# Mutating a nanobody against a TfoX N-terminal domain

The target is a TfoX N-terminal domain-containing protein from Nocardiaceae: MAYDELLADRIRDALRDQESLREQKMFGGLAFMVRDRMVVCVGTENRALLVRVDGVREPEYLQLDGAHHAVMGKGRSMGEGWITVDAEALTSEQALQFWVGAALEHHADT

The starting nanobody, numbered sequentially along its chain, is: QVQLQESGGGLVQAGGSLRLSCAASGSISSLSSMGWYRQAPGKQREFVAISIGGITQEAGSVKGRFTISRDNAKNTVYLQMNSLEPEDTAVYYCNVYKRRVYYWGQGTQVTVSA

Backbone model:
Amino acid sequence: MAYDELLADRIRDALRDQESLREQKMFGGLAFMVRDRMVVCVGTENRALLVRVDGVREPEYLQLDGAHHAVMGKGRSMGEGWITVDAEALTSEQALQFWVGAALEHHADT
Amino acid sequence: QVQLQESGGGLVQAGGSLRLSCAASGSISSLSSMGWYRQAPGKQREFVAISIGGITQEAGSVKGRFTISRDNAKNTVYLQMNSLEPEDTAVYYCNVYKRRVYYWGQGTQVTVSA
């Protein structure tokens, strides 16, 4: 199983202050769980980061560089609020922190 | 409840700059997002920029020319607009997103002449 270990380290650091943080292998990637609900998943096969955001925010997030509506292996939608972010869009720490913040916003709202 | 007031719009020649401000009244948490949208005549409202917890992103169409910034102590968000083009002409709205609800300002007109 080969998820992006360097990205995983960056996510781990970004979430260090969250309660009940744990990591769980899912879909060949590494999911980060806060209070037993997923916040983000570091992917494999060039899918860099899977985030869950509030569905009403999805249209504006999809206008950001490297953001795409998340699909499953046959191109089927994962549903409202599931976004994948390309690795190229996460090279800066600022970009990483933005997407972590968007995921935490959803997590706090639910 | 959040109330928003934009300011700083006006008429500017192509290539010029403007700085928009949006002051929020009411309680805003560090996780609340603030942002800018715009609406040109006859077009749908378009996303411009967003700040979540002080971390910012701009829409690709304005990246490199527009910069959002936020002063949490003043509950104020700014949009620095450089290298303005006639196509940037629109009413610019700020918003706050809080607990699944958008709060909108009244808008400020930006007009860019050739």

All structures and binding changes here were predicted by a computational model, not measured.

## The CDR2 contact with target F98

As far as predicted binding goes, I50->H was strongly detrimental. In the parent sequence, this CDR2 isoleucine lay against target F98. The variant could not be placed reliably on the target, so its contacts are unknown, but a polar imidazole may be a poor partner for that aromatic surface.

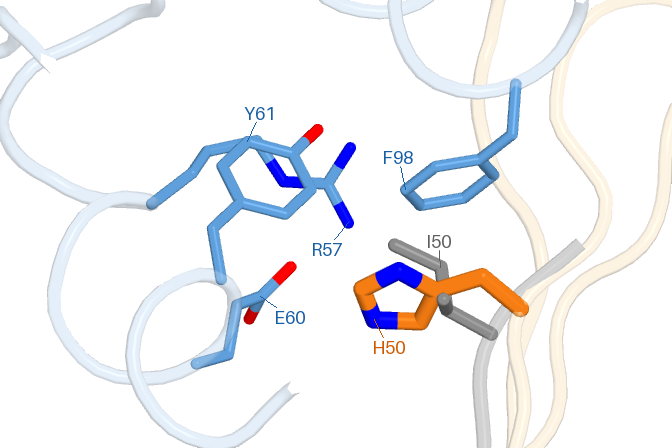
Binder mutation I50->H near target R57, E60, Y61 and F98, with the old side chain gray, the new one orange and target residues blue. These views use one predicted model apiece and draw its polar contacts as dashes; some don't hold up in repeat predictions, and the text doesn't count them.

## CDR3 and the surface around target R57

The Y102->L variant's modelled affinity was much higher than that of the parent sequence. The CDR3 tyrosine had hydrogen-bonded to target R57 and E60, whereas leucine made nonpolar contacts with target V56 and R57. Target R57 also changed partners, leaving binder Y97, meeting binder I50 and forming hydrogen bonds with binder Y37 and the S33 backbone. The smaller side chain may have let this arginine settle deeper into the interface. Y102->L entered the parent sequence.

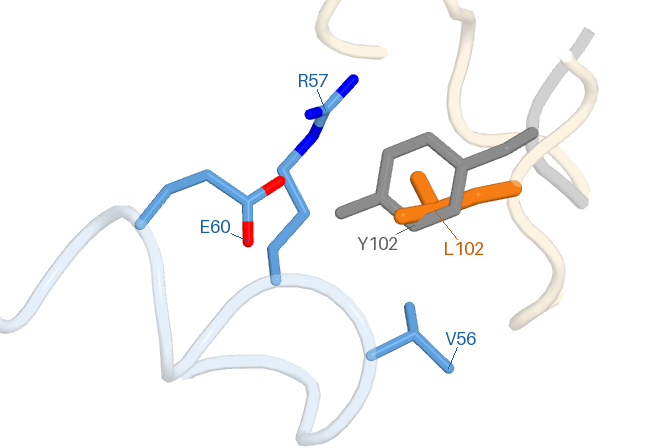
Binder mutation Y102->L beside target V56, R57 and E60.

Following R99->Y, the complex showed essentially unchanged predicted binding. The CDR3 arginine had only grazed target D109. Tyrosine made fuller contact with it, to no evident benefit, and R99 stayed.

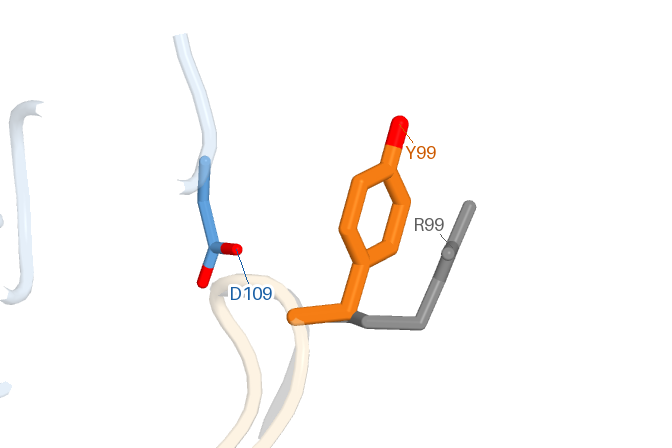
Binder mutation R99->Y beside target D109.

Variant L102->W behaved in the model as a severely compromised binder. Like leucine, tryptophan touched target V56 and R57. However, the binder's S33 backbone lost its hydrogen bonds to target R57 and E105, and that arginine traded binder I50 for Y97 again. A bulky ring apparently undid much of the arrangement that leucine had allowed.

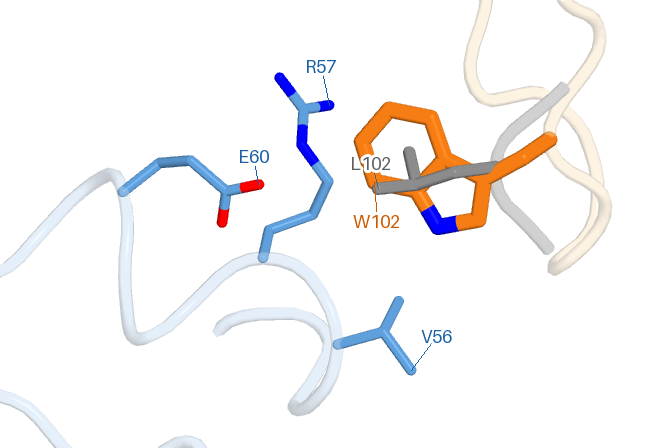
Binder mutation L102->W beside target V56, R57 and E60.

Predicted affinity following L102->R turned out far lower. The arginine gained a salt bridge to target E60 and a hydrogen bond to the target V56 backbone, but brought positive charge close to target R57. That residue again lost its contacts with binder I50 and the S33 backbone. Bulk and repulsion probably outweighed the new bonds, and L102 stayed.

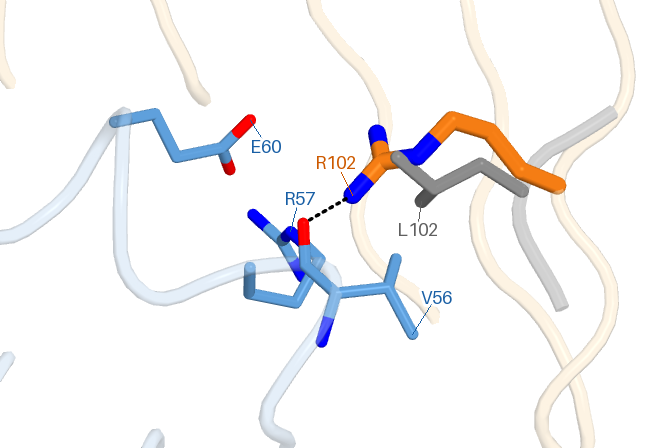
Binder mutation L102->R beside target V56, R57 and E60.

S32->N/Y97->L likely favored complex formation, according to the model. In CDR1, both serine and asparagine only brushed target E105. In CDR3, leucine gave up the tyrosine's hydrogen bonds to target D54 and D109, still lay against target D54, V56 and E105, and took over from binder L102 in touching target R57. Binder L31 also gained contacts with target L104 and E105. A closer fit may explain the gain, though neither mutation was tested alone. Both joined the parent sequence.

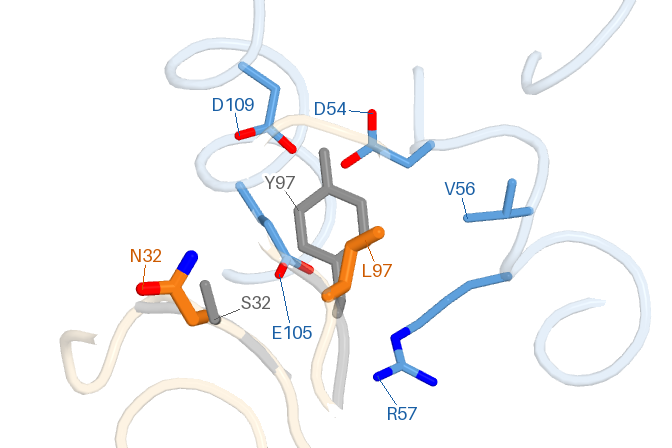
Binder mutations S32->N/Y97->L with target D54, V56, R57, E105 and D109.

## CDR2 along the helix bearing target Q94 and F98

For predicted binding, Q57->A was neutral. Alanine preserved this CDR2 glutamine's contacts with target L64 and F98, suggesting that the amide added little. The parent sequence kept Q57.

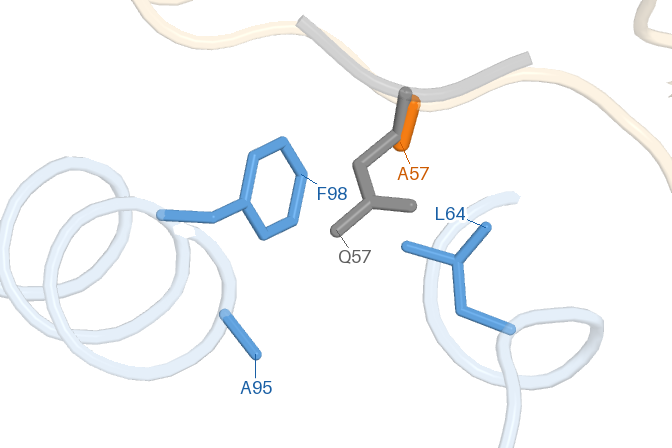
Binder mutation Q57->A near target L64, A95 and F98.

The I55->Y variant's computed affinity exceeded that of the parent sequence. Both side chains lay against target Q94, Q97 and F98, but a flat ring may cover the glutamines and phenylalanine more effectively. Elsewhere, binder L31 reached target G101, framework F47 met target Q63, and framework K63 formed a salt bridge with target D65. I55->Y was carried forward.

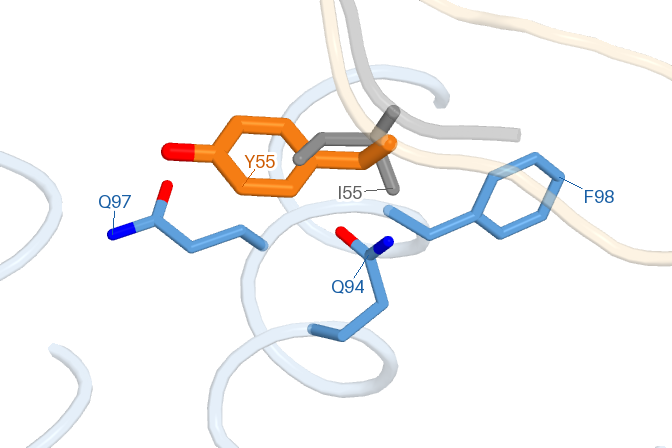
Binder mutation I55->Y against target Q94, Q97 and F98.

## CDR1 and the base of CDR3

After L31->Q/N95->D, modelled binding was about the same. In CDR1, glutamine lost the leucine's contacts with target G101 and L104 and scarcely reached target E105. In CDR3, aspartate turned a hydrogen bond with target R57 into a salt bridge. The effects may have cancelled, or both may have been small. Neither mutation was kept.

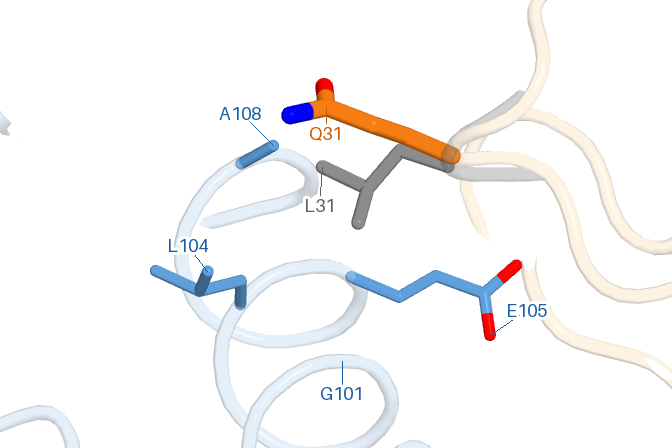
Binder mutation L31->Q near target G101, L104, E105 and A108.

## The CDR2 loop and its flanks

Variant G54->A was computed to be roughly equivalent to the parent sequence. Neither residue made lasting contact with the target, so the extra methyl group had little to act on. The salt bridge from binder K63 to target D65 disappeared without apparent cost. G54 stayed.

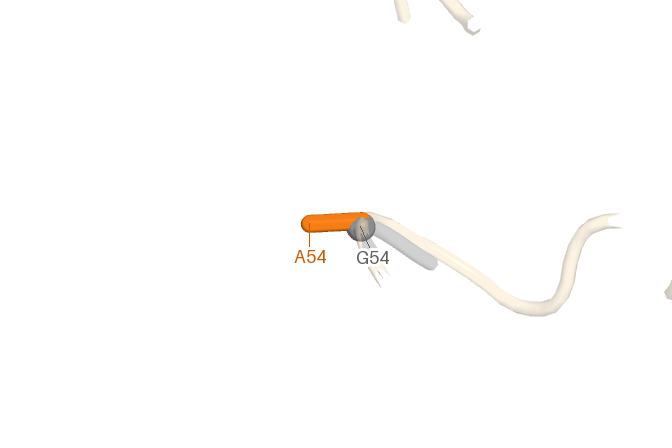
Binder mutation G54->A, with no target residue close enough to be drawn.

Expected affinity following I52->K/Y55->N was far lower. Binder I52 had rested on target F98, G101 and A102, and binder Y55 on target Q94, Q97 and F98. The model found no dependable binding arrangement for the variant. Placing a charge against a nonpolar patch and removing an aromatic ring could each be costly, but their effects cannot be separated. Both mutations were discarded.

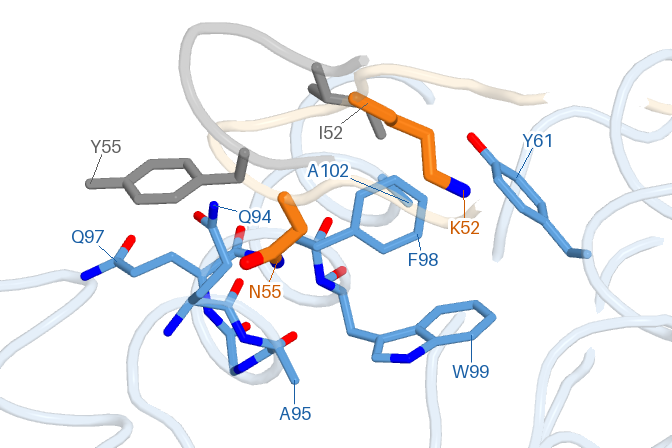
Binder mutations I52->K/Y55->N laid onto the parent sequence's pose, near target Y61, Q94, Q97, F98 and A102.

Q57->W was predicted to disfavor complex formation. Tryptophan kept the contacts with target L64 and F98 and added target A95, while the binder's R99 backbone gained a hydrogen bond to target D109. However, binder F47 lost target Q63 and L64, and binder L31 lost target G101. Since alanine was tolerated here, the large ring probably displaced other parts of the interface. Q57 stayed.

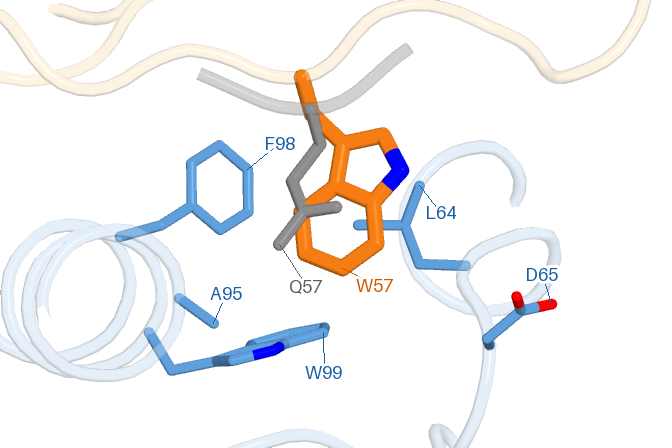
Binder mutation Q57->W near target L64, D65, A95, F98 and W99.

## The CDR3 tip near target D109

In terms of modelled binding, R100->N was neutral. Arginine had lain against target D109 without forming a salt bridge, and asparagine only skimmed target D54, V56 and D109. The positive charge seemed dispensable, but the parent sequence remained as it was.

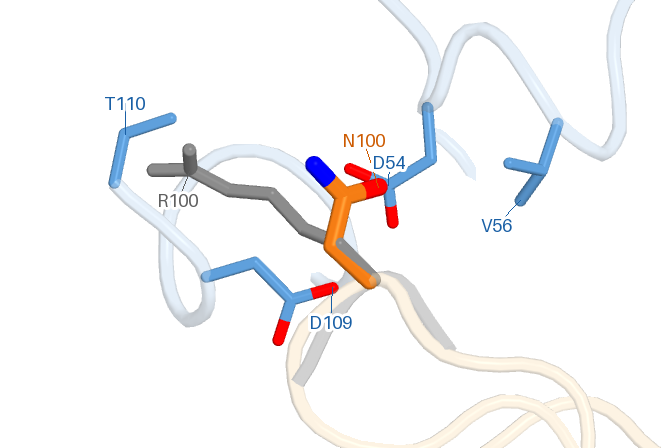
Binder mutation R100->N near target D54, V56, D109 and T110.

The R100->Y variant's predicted affinity was also about that of the parent sequence. Tyrosine retained the contact with target D109 and added target D54. With three dissimilar side chains faring alike, this position appeared to contribute little, and R100 stayed.

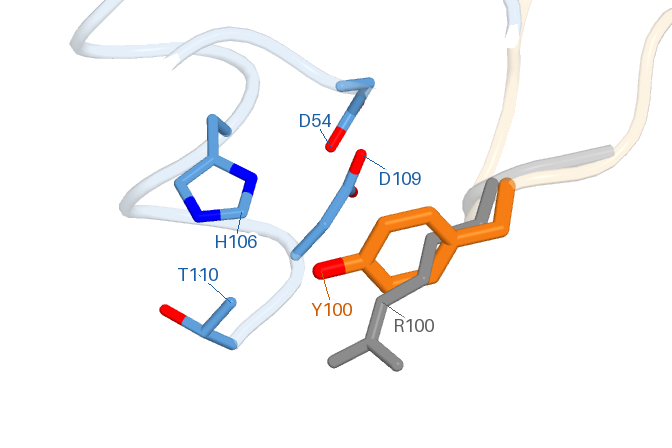
Binder mutation R100->Y near target D54, H106, D109 and T110.

## Contacts with target Q94, R57 and E105

Following T56->Y/L102->E, the complex showed largely unchanged computed binding. In CDR2, threonine had made only marginal contact with target Q94 and F98, whereas tyrosine lay against that glutamine and hydrogen-bonded to it through the backbone. Glutamate kept the leucine's contact with target V56 and formed a salt bridge with target R57, but sat near the like charge of target E60. Binder K63 lost target D65, and binder L97 lost target E105. Gains and losses may have balanced, and neither mutation was adopted.

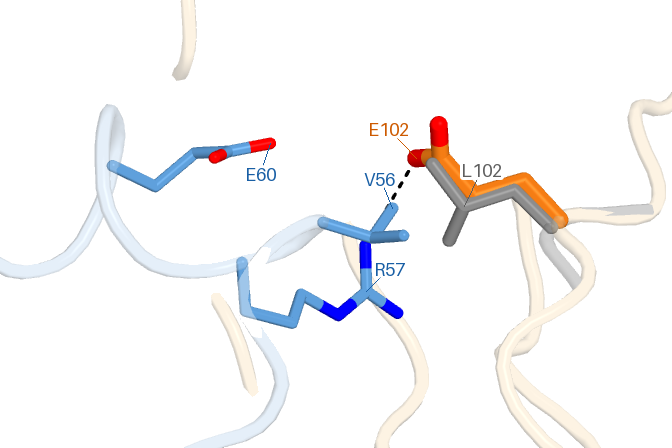
Binder mutation L102->E beside target V56, R57 and E60.

Variant L31->V behaved in the model much like the parent sequence. The shorter valine lost the contacts with target G101 and L104 and only just reached target E105. This suggested that the leucine's contacts were worth little, and the parent sequence was left unchanged.

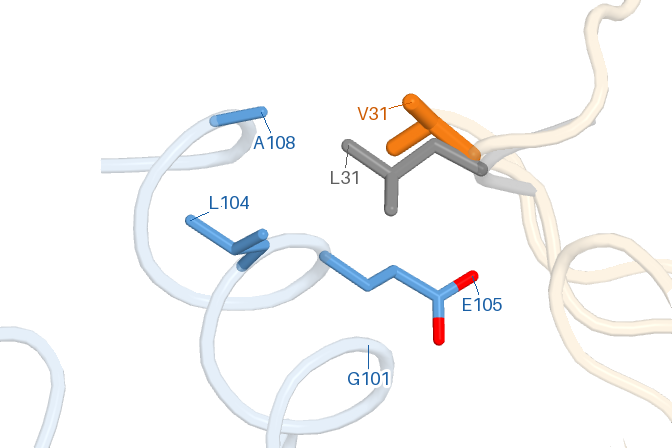
Binder mutation L31->V near target G101, L104, E105 and A108.

## The resulting interface

The best design carried S32->N/I55->Y/Y97->L/Y102->L. It had a confidently modelled interface and was predicted to bind far better than the starting nanobody.

Its sequence was: QVQLQESGGGLVQAGGSLRLSCAASGSISSLNSMGWYRQAPGKQREFVAISIGGYTQEAGSVKGRFTISRDNAKNTVYLQMNSLEPEDTAVYYCNVLKRRVLYWGQGTQVTVSA

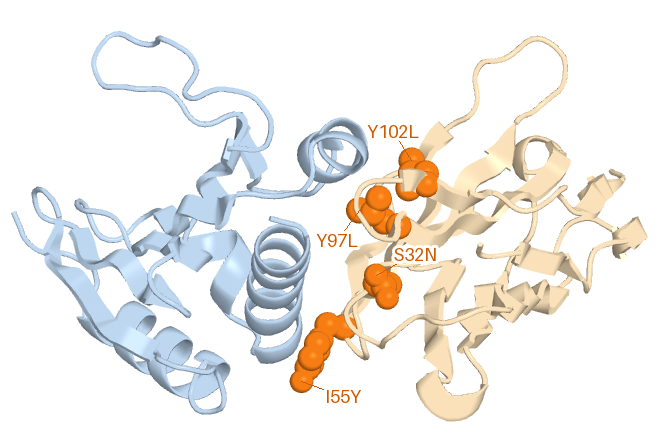
The final complex, with the target pale blue, the binder pale orange and side chains that differ from the start as orange spheres.

## What this target wants from a binder

The predictions favor nonpolar and aromatic cover around target F98, from isoleucines at binder positions 50 and 52 and tyrosine at 55. They also favor letting target R57 reach binder I50 and the hydrogen-bonding groups of S33, Y37 and N95. Medium-sized side chains suit the neighboring CDR3 positions: leucine at 102, where glutamate was tolerated alongside T56->Y, and leucine at 97, tested only with S32->N. Framework Y37 and F47, never mutated, cover target E60, Q63 and L64.

Binder positions 31, 54, 99 and 100 look permissive, and 57 accepts a small side chain. The predictions argue against histidine at 50, lysine at 52 combined with asparagine at 55, tryptophan at 57, and large aromatics or arginine at 102. Overall, they favor side chains that leave room for the surrounding contacts over those that simply add bonds of their own.